A binder for this site on a Streptomyces universal stress protein faced a chemical problem: exposed aromatic and aliphatic side chains lay among charged helical residues and open loops. Covering the nonpolar surface risked taking water from polar groups without offering them new partners.

Target sequence: MQNERKARRGRVVVGVDGEKGSTAVLQRAAEEARRRDATLVAVMVWSPFGGEYVERMFPCPELSASQEALARDTLDAQCERASLPNDVPVEQRVAKGVPGPVLTSLARGAEDLLVVGRKRRQVLRWLRHTVDKYCLQNAASRVLVVTAP

Starting minibinder sequence: MLRALLARLIQEIIQGVIQHFRSRAEFAERREKNPDFDPDEVWEEFEEQVEEQGFGDFDDLSEEDAIKRLREFLKLVAKMLRRFRKMLKASRR

Predicted complex (target, then binder):
């Protein structure tokens, strides 16, 4: 326990969704992690196609495994694409669930920073319950919102 | 009623899959750099199989057969995702 906290400044947790803005969000989070001498934790959250109702009522382990594996491979590819600095330790995580709750549950420390992306304009039916608004309202850590075009 | 629910769930899943792959910057960039990396080919095969197997037409099926059809559709989606994974991994260096 004590060894894991030596020389640490907390963690920078970044949500990665694989969209076009993910590289910018990852790069900004890596800059913050370097400045803080912190570990970057890159998290991709995936949800079962059709929602958890379909997964529960019509289970298909093959699909669930494929979705998780694709999320892991996509996260790894996005981290590679972002050309993250080699002097920042990076941990990659894939989590199942809803992005806001998952991300805020991972960035709970007072020394943590939660980094999320924001699109300036979304389709009108997406105006409610955005990930960045949820995180700003619910995170125990500080939240950095990166606007991506 | 069950059949209508299943048809709607299939359409929602199809829409989610479409959004997942058409919006991924990694697939778009790799296609531009490597002509042999063509995720649209996998998508086109998936659409063809959805049409051939009639996953959106439940009118003449018993409830048991409609549930079987949904399970077959979910397995087809899993197969498609595995193919995209193979393409993504093969294009990395």
């Amino acid at each position: 326990m004590q060894n894991e906290r030596k020389a640490r400044r907390g963690r920078v947790v970044v949500g990665v969704d694989g969209e076009k803005g993910s590289t910018a969000v990852l790069q900004r989070a890596a800059e913050e992690a370097r400045r803080r001498d912190a570990t970057l934790v890159a998290v991709m959250v995936w949800s079962p196609f059709g929602g958890e109702y379909v997964e529960r009522m019509f289970p298909c382990p093959e699909l669930s495994a494929s979705q998780e594996a694709l999320a892991r491979d996509t996260l790894d590819a996005q981290c590679e694409r972002a050309s993250l600095p080699n002097d920042v330790p990076v941990e990659q995580r894939v989590a199942k669930g809803v992005p806001g709750p998952v991300l805020t549950s991972l960035a709970r420390g007072a020394e943590d920073l939660l980094v999320v992306g924001r699109k300036r304009r979304q389709v009108l039916r997406w105006l409610r319950h955005t990930v960045d608004k949820y995180c700003l309202q619910n995170a125990a850590s500080r939240v950095l919102v990166v606007t991506a075009p | 009623m069950l059949r209508a629910l299943l048809a709607r769930l299939i359409q929602e899943i199809i829409q989610g899959v479409i959004q997942h792959f058409r919006s991924r910057a990694e697939f778009a960039e790799r296609r531009e750099k490597n002509p042999d990396f063509d995720p649209d080919e996998v998508w086109e095969e998936f659409e063809e199989q959805v049409e051939e197997q009639g996953f959106g037409d439940f009118d003449d099926l018993s409830e048991e057969d409609a549930i079987k059809r949904l399970r077959e559709f979910l397995k087809l989606v899993a197969k498609m995702l595995r193919r995209f994974r193979k393409m993504l991994k093969a294009s990395r260096r």

All structures and binding changes described here were computed, and none was measured. Each round changed the template, the best binder up to that point.

The first round introduced R71E/A78S. Binder Arg71 had hydrogen-bonded to the backbone of target Pro59, while Ala78 met the target's Glu62, Leu63 and Ser66. With these changes, the binder's predicted hold loosened greatly. No reliable complex emerged, perhaps through a lost donor or added polarity in a snug spot, and the starting design remained the template.

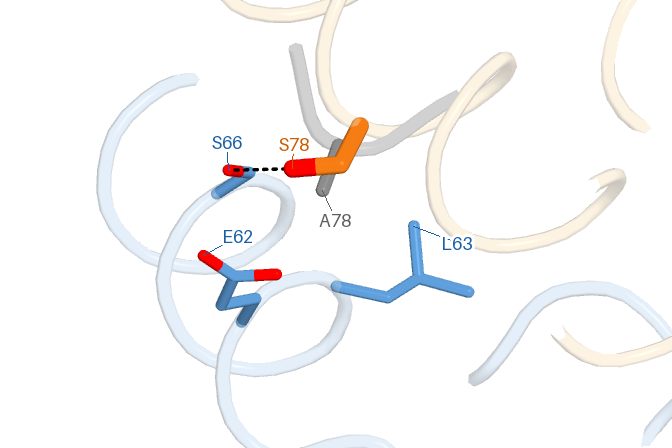
A78S beside target Glu62, Leu63 and Ser66, with the old side chain gray, the new one orange and target residues blue. These views use one predicted model apiece and draw its polar contacts as dashes; the discussion ignores those that don't recur across predictions.

In G16Q/V17T, the binder's Gly16 had grazed target Phe49, and its Val17 had rested against that ring. Predicted affinity rose, and the variant became the template. Thr17 only brushed the ring, but Gln16 hydrogen-bonded to the backbone of target Gly50, a plausible source of the gain that was not tested alone.

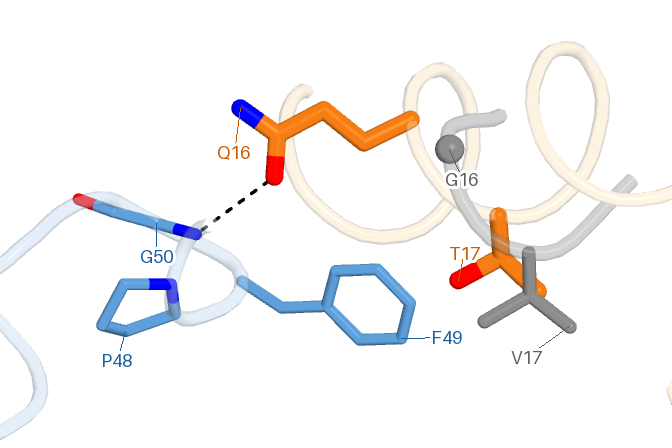
G16Q/V17T near target Pro48, Phe49 and Gly50.

R30D replaced a binder arginine without steady target contacts. It appeared to have little effect on modelled binding and was not kept. The aspartate only skimmed target Arg81, probably too loosely to matter.

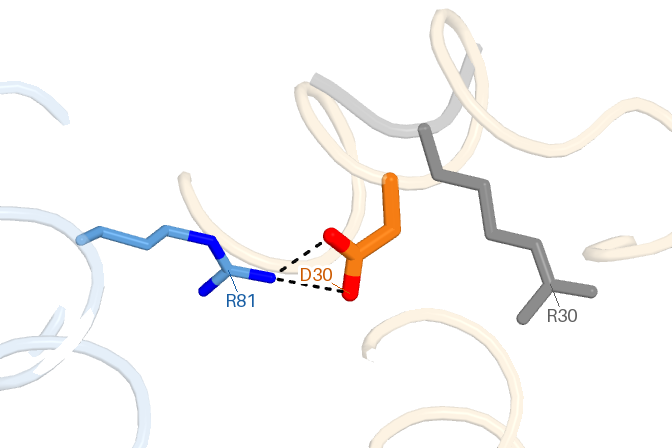
R30D near target Arg81.

R24Q changed a binder loop residue that had leaned on target Thr74 and hydrogen-bonded to it. Compared with the template, it was predicted to enhance affinity greatly, and it was adopted. Gln24 bonded to the backbone of target Asp17 and lay against Gly18, while binder Glu26 gained contact with target Gln78 and a salt bridge to Arg81. The shorter, neutral amide probably let this whole region settle.

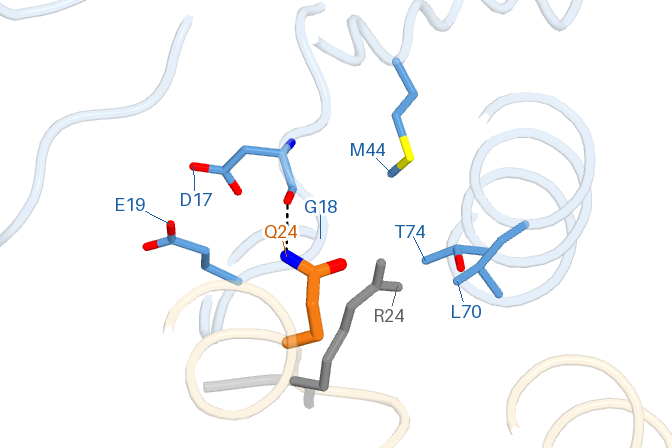
R24Q among target Asp17, Gly18, Glu19, Leu70 and Thr74.

Next came L9Y/L70F/L74Q/M87Q. The binder's Leu9 had touched target Val54, its Leu70 target Phe58, and its Leu74 target Cys60 and Leu63; Met87 had no steady partner. The predicted hold tightened, giving a new template. Tyr9 additionally reached target Tyr53, Phe70 added Val54, and Gln74 added a hydrogen bond to the Phe58 backbone, while Gln87 stayed clear. Fuller nonpolar coverage and the new bond may both have contributed.

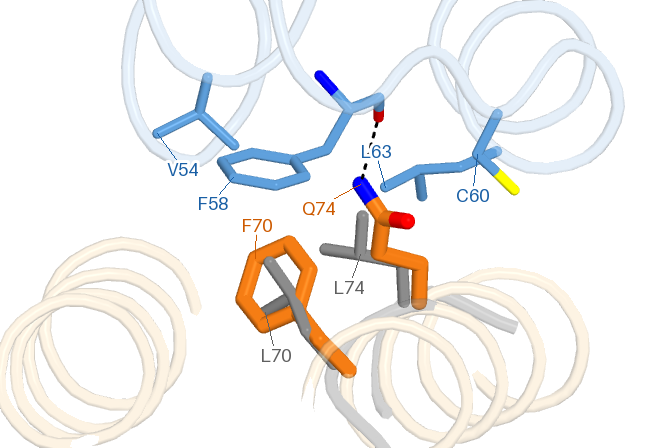
L74Q and L70F against target Val54, Phe58, Cys60 and Leu63.

T17Y/A78N/R85V/K89N followed. Binder Thr17 now rested on target Phe49, and Ala78 on target Glu62 and Leu63. Binder Arg85 lay along target Ala69 and Leu70 and, like Lys89, paired with target Asp73. Predicted affinity fell sharply, and the variant was discarded. It could not be placed reliably; crowding and lost salt bridges were both possible causes.

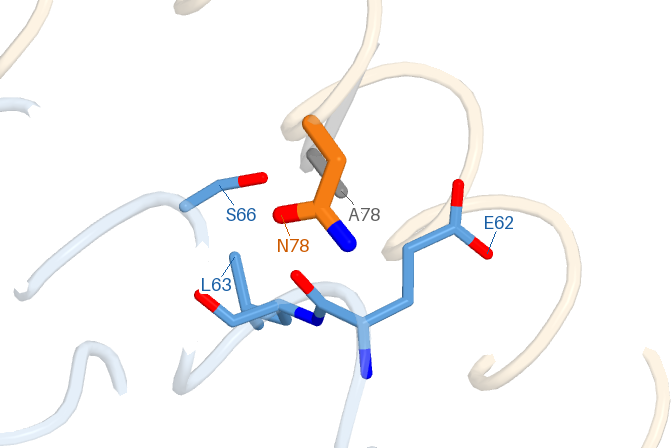
A78N, laid onto the earlier pose, beside target Glu62, Leu63 and Ser66.

I67E changed a binder isoleucine that lay against target Phe58. It appeared to impair modelled binding severely and was dropped. Glutamate still touched the ring, but a carboxylate is costly to strip of water, and a nonpolar partner probably offered no compensation.

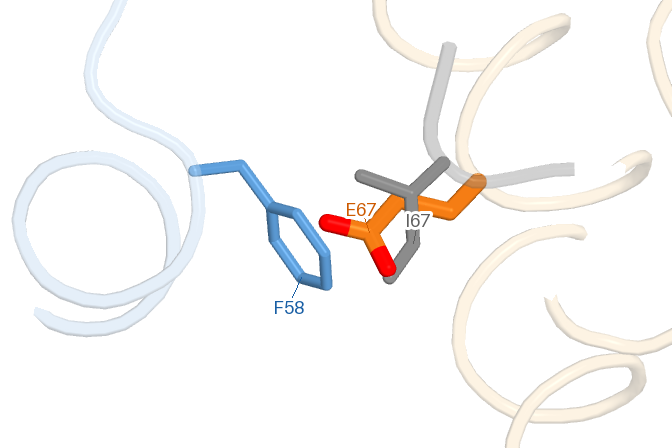
I67E against target Phe58.

In F27L/K89R, binder Phe27 had brushed target Leu70, and binder Lys89 had paired with target Asp73. The pair was predicted to reduce affinity, so the template stood. Arg89 kept the salt bridge, whereas Leu27 had no steady contact, which cast suspicion on the loss of the ring.

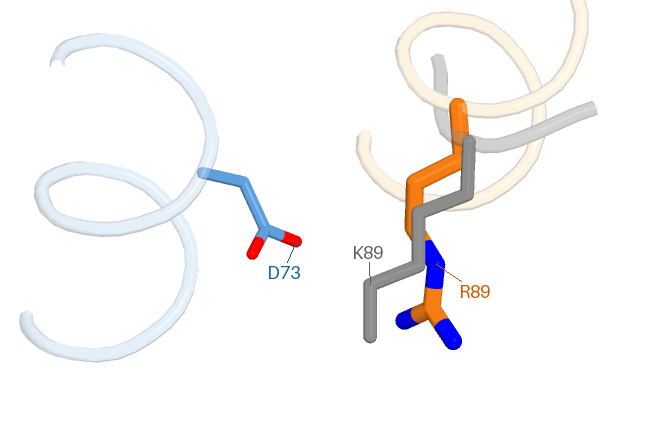
K89R beside target Asp73.

A25S/L88H altered binder Ala25, hydrogen-bonded backbone to backbone with target Gly18, and binder Leu88, which lay on target Asp73. The predicted hold loosened, and neither change was kept. Both new residues lacked steady contacts, and binder Glu26 slipped from target Ala77 and Gln78, suggesting a less well seated edge.

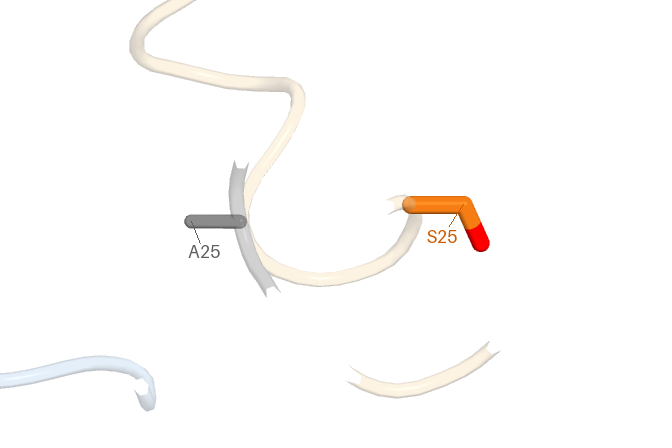
A25S, with the old binder laid onto the new pose and no target residue near enough to draw.

R30D was then tried in the current template, where binder Arg30 sat near the like charge of target Arg81. Predicted affinity fell, and arginine stayed. Asp30 did form a salt bridge with Arg81, but the binder's Gln24 bond and its Thr17 and Phe21 contacts disappeared. Here, as before, an attractive charge brought no net gain, perhaps because neighboring contacts mattered more.

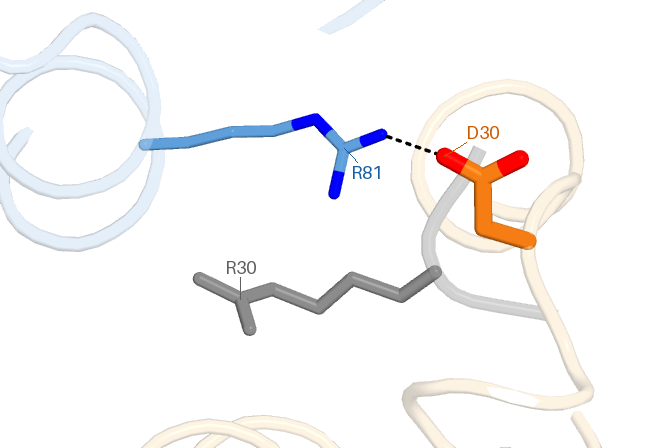
R30D near target Arg81, with the old binder laid onto the new pose.

In L6M/Y9F/Q16D/F70L, binder residues 6, 9 and 70 had together covered target Tyr53, Val54 and Phe58, and Gln16 had bonded to target Gly50. The set appeared to impair modelled binding severely and was rejected. The binder shifted, pairing its Asp16 with target Arg125 and losing its Gln24 bond. Aspartate cannot donate a hydrogen bond as an amide does, though no single change could be blamed.

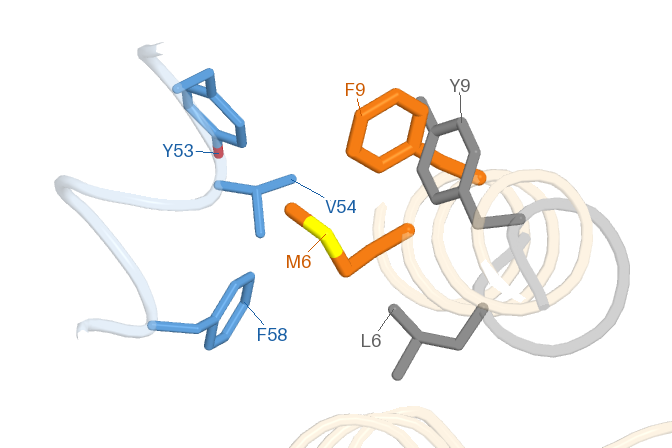
Y9F and L6M near target Tyr53, Val54 and Phe58, with the old binder laid onto the new pose.

T17V/A78E revisited the binder residues facing target Phe49 and target Glu62 and Leu63, respectively. It was predicted to reduce affinity greatly and was set aside. No dependable complex formed. Since valine had been accommodated in the starting design, the likelier culprit was Glu78, a bulky acid beside an acidic target residue.

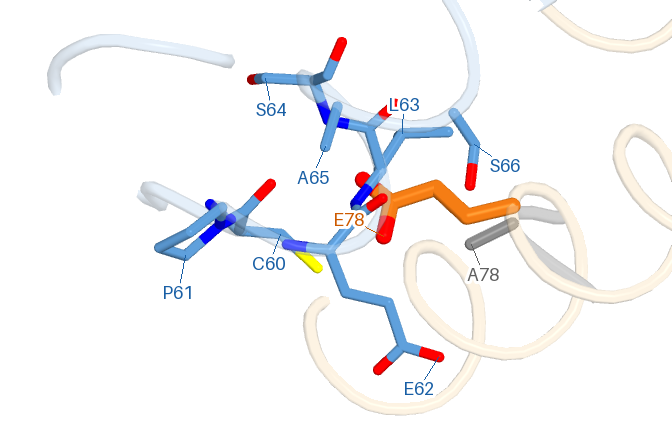
A78E, laid onto the earlier pose, near target Glu62, Leu63 and Ser66.

E26D/F70L changed binder Glu26, which engaged target Ala77, Gln78 and Arg81, and binder Phe70, which spanned target Val54 and Phe58. The predicted hold loosened markedly, leaving the template in place. Asp26 hardly reached its partners, Leu70 retained only Phe58, and the binder's Gln16 and Gln24 bonds vanished. Both replacements were probably too small.

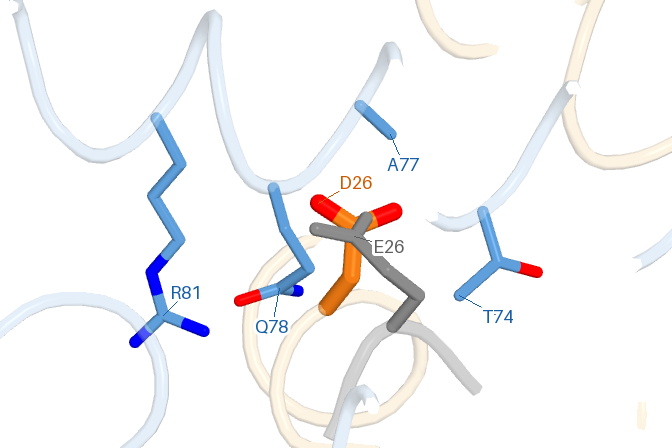
E26D near target Ala77, Gln78 and Arg81.

In I13V/F21M/E29A/R30K, the binder's Ile13 had covered target Phe49 and Gly50, and its Phe21 target Leu70. Binder Glu29 had paired with target Arg81, with Arg30 nearby. Predicted affinity fell, and the set was not retained. In a shifted pose, Val13 left Phe49, Met21 moved onto it, and Ala29 and Lys30 made no steady contact. Smaller nonpolar groups and the lost ion pair may have shared the blame.

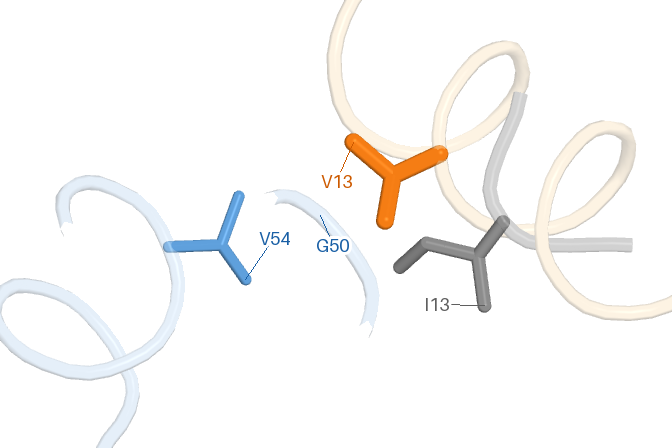
I13V near target Gly50 and Val54, with the old binder laid onto the new pose.

F21M/Q24H/Q74V/R82Y replaced the binder residues that met, in order, target Leu70, the Asp17 backbone, the Phe58 backbone and Glu62. It appeared to impair modelled binding severely and was rejected. Met21 and Tyr82 lost steady contact, and His24 turned to target Thr74, as arginine once had. Val74 still touched target Cys60 and Leu63 but had no polar group to offer. These losses probably added up.

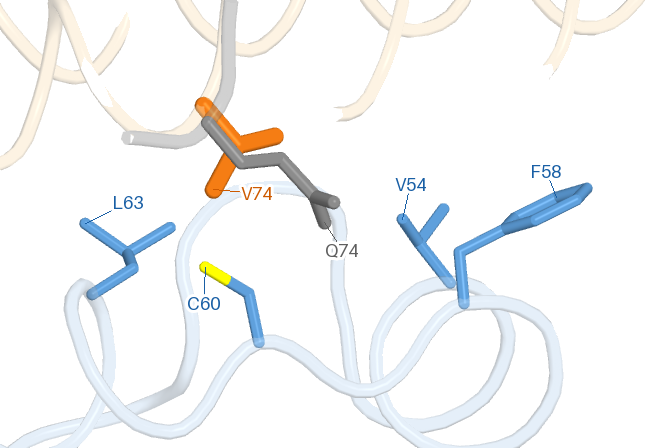
Q74V among target Val54, Phe58, Cys60 and Leu63.

K89R alone changed the binder lysine paired with target Asp73. It was predicted to preserve affinity and was not adopted. The salt bridge persisted, so either cation seemed to serve, and the earlier decline with F27L/K89R pointed more firmly to F27L.

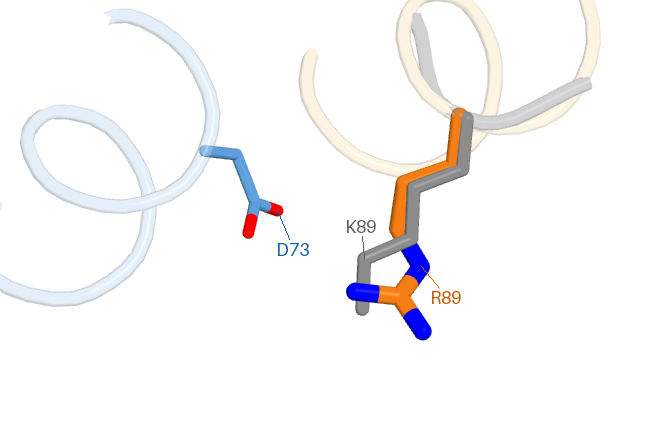
K89R facing target Asp73.

The best design overall came from the fifth round and carried L9Y/G16Q/V17T/R24Q/L70F/L74Q/M87Q. It was predicted to bind far better than the start, with a confidently modelled interface.

Final sequence: MLRALLARYIQEIIQQTIQHFRSQAEFAERREKNPDFDPDEVWEEFEEQVEEQGFGDFDDLSEEDAIKRFREFQKLVAKMLRRFRKQLKASRR

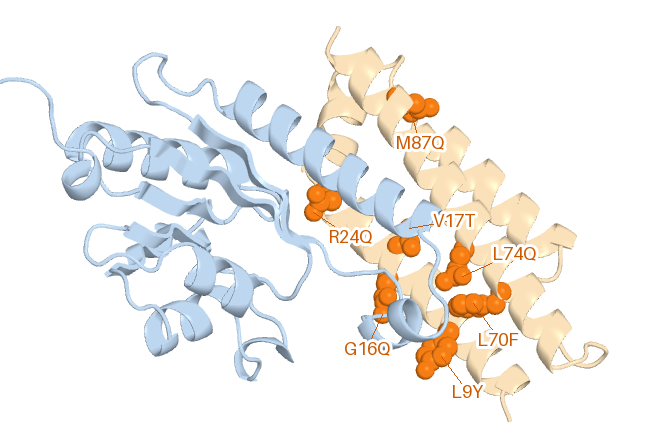
The final complex, with the target pale blue, the binder pale orange and side chains differing from the start as orange spheres.

The predictions favored nonpolar cover for the target's Phe49, Tyr53, Val54, Phe58, Leu63 and Leu70, supplied by binder Leu6, Tyr9, Ile13, Phe21, Ile67, Phe70, Val77 and Leu81. They favored binder glutamines facing exposed target backbone, most clearly at 24 and, with less certainty, at 16 and 74. Around this core, binder Glu26 and Glu29 met target Arg81, while binder Arg82, Arg85, Lys89 and Arg92 met the target's acidic Glu62, Asp73, Asp76 and Glu80.

The predictions disfavored an acid at binder position 67, and aspartate at 30 offered nothing even when it formed a salt bridge. On the evidence of combined changes, they also argued against shrinking binder Glu26, Phe27 or Phe70, and against anything larger or more polar than alanine at binder position 78.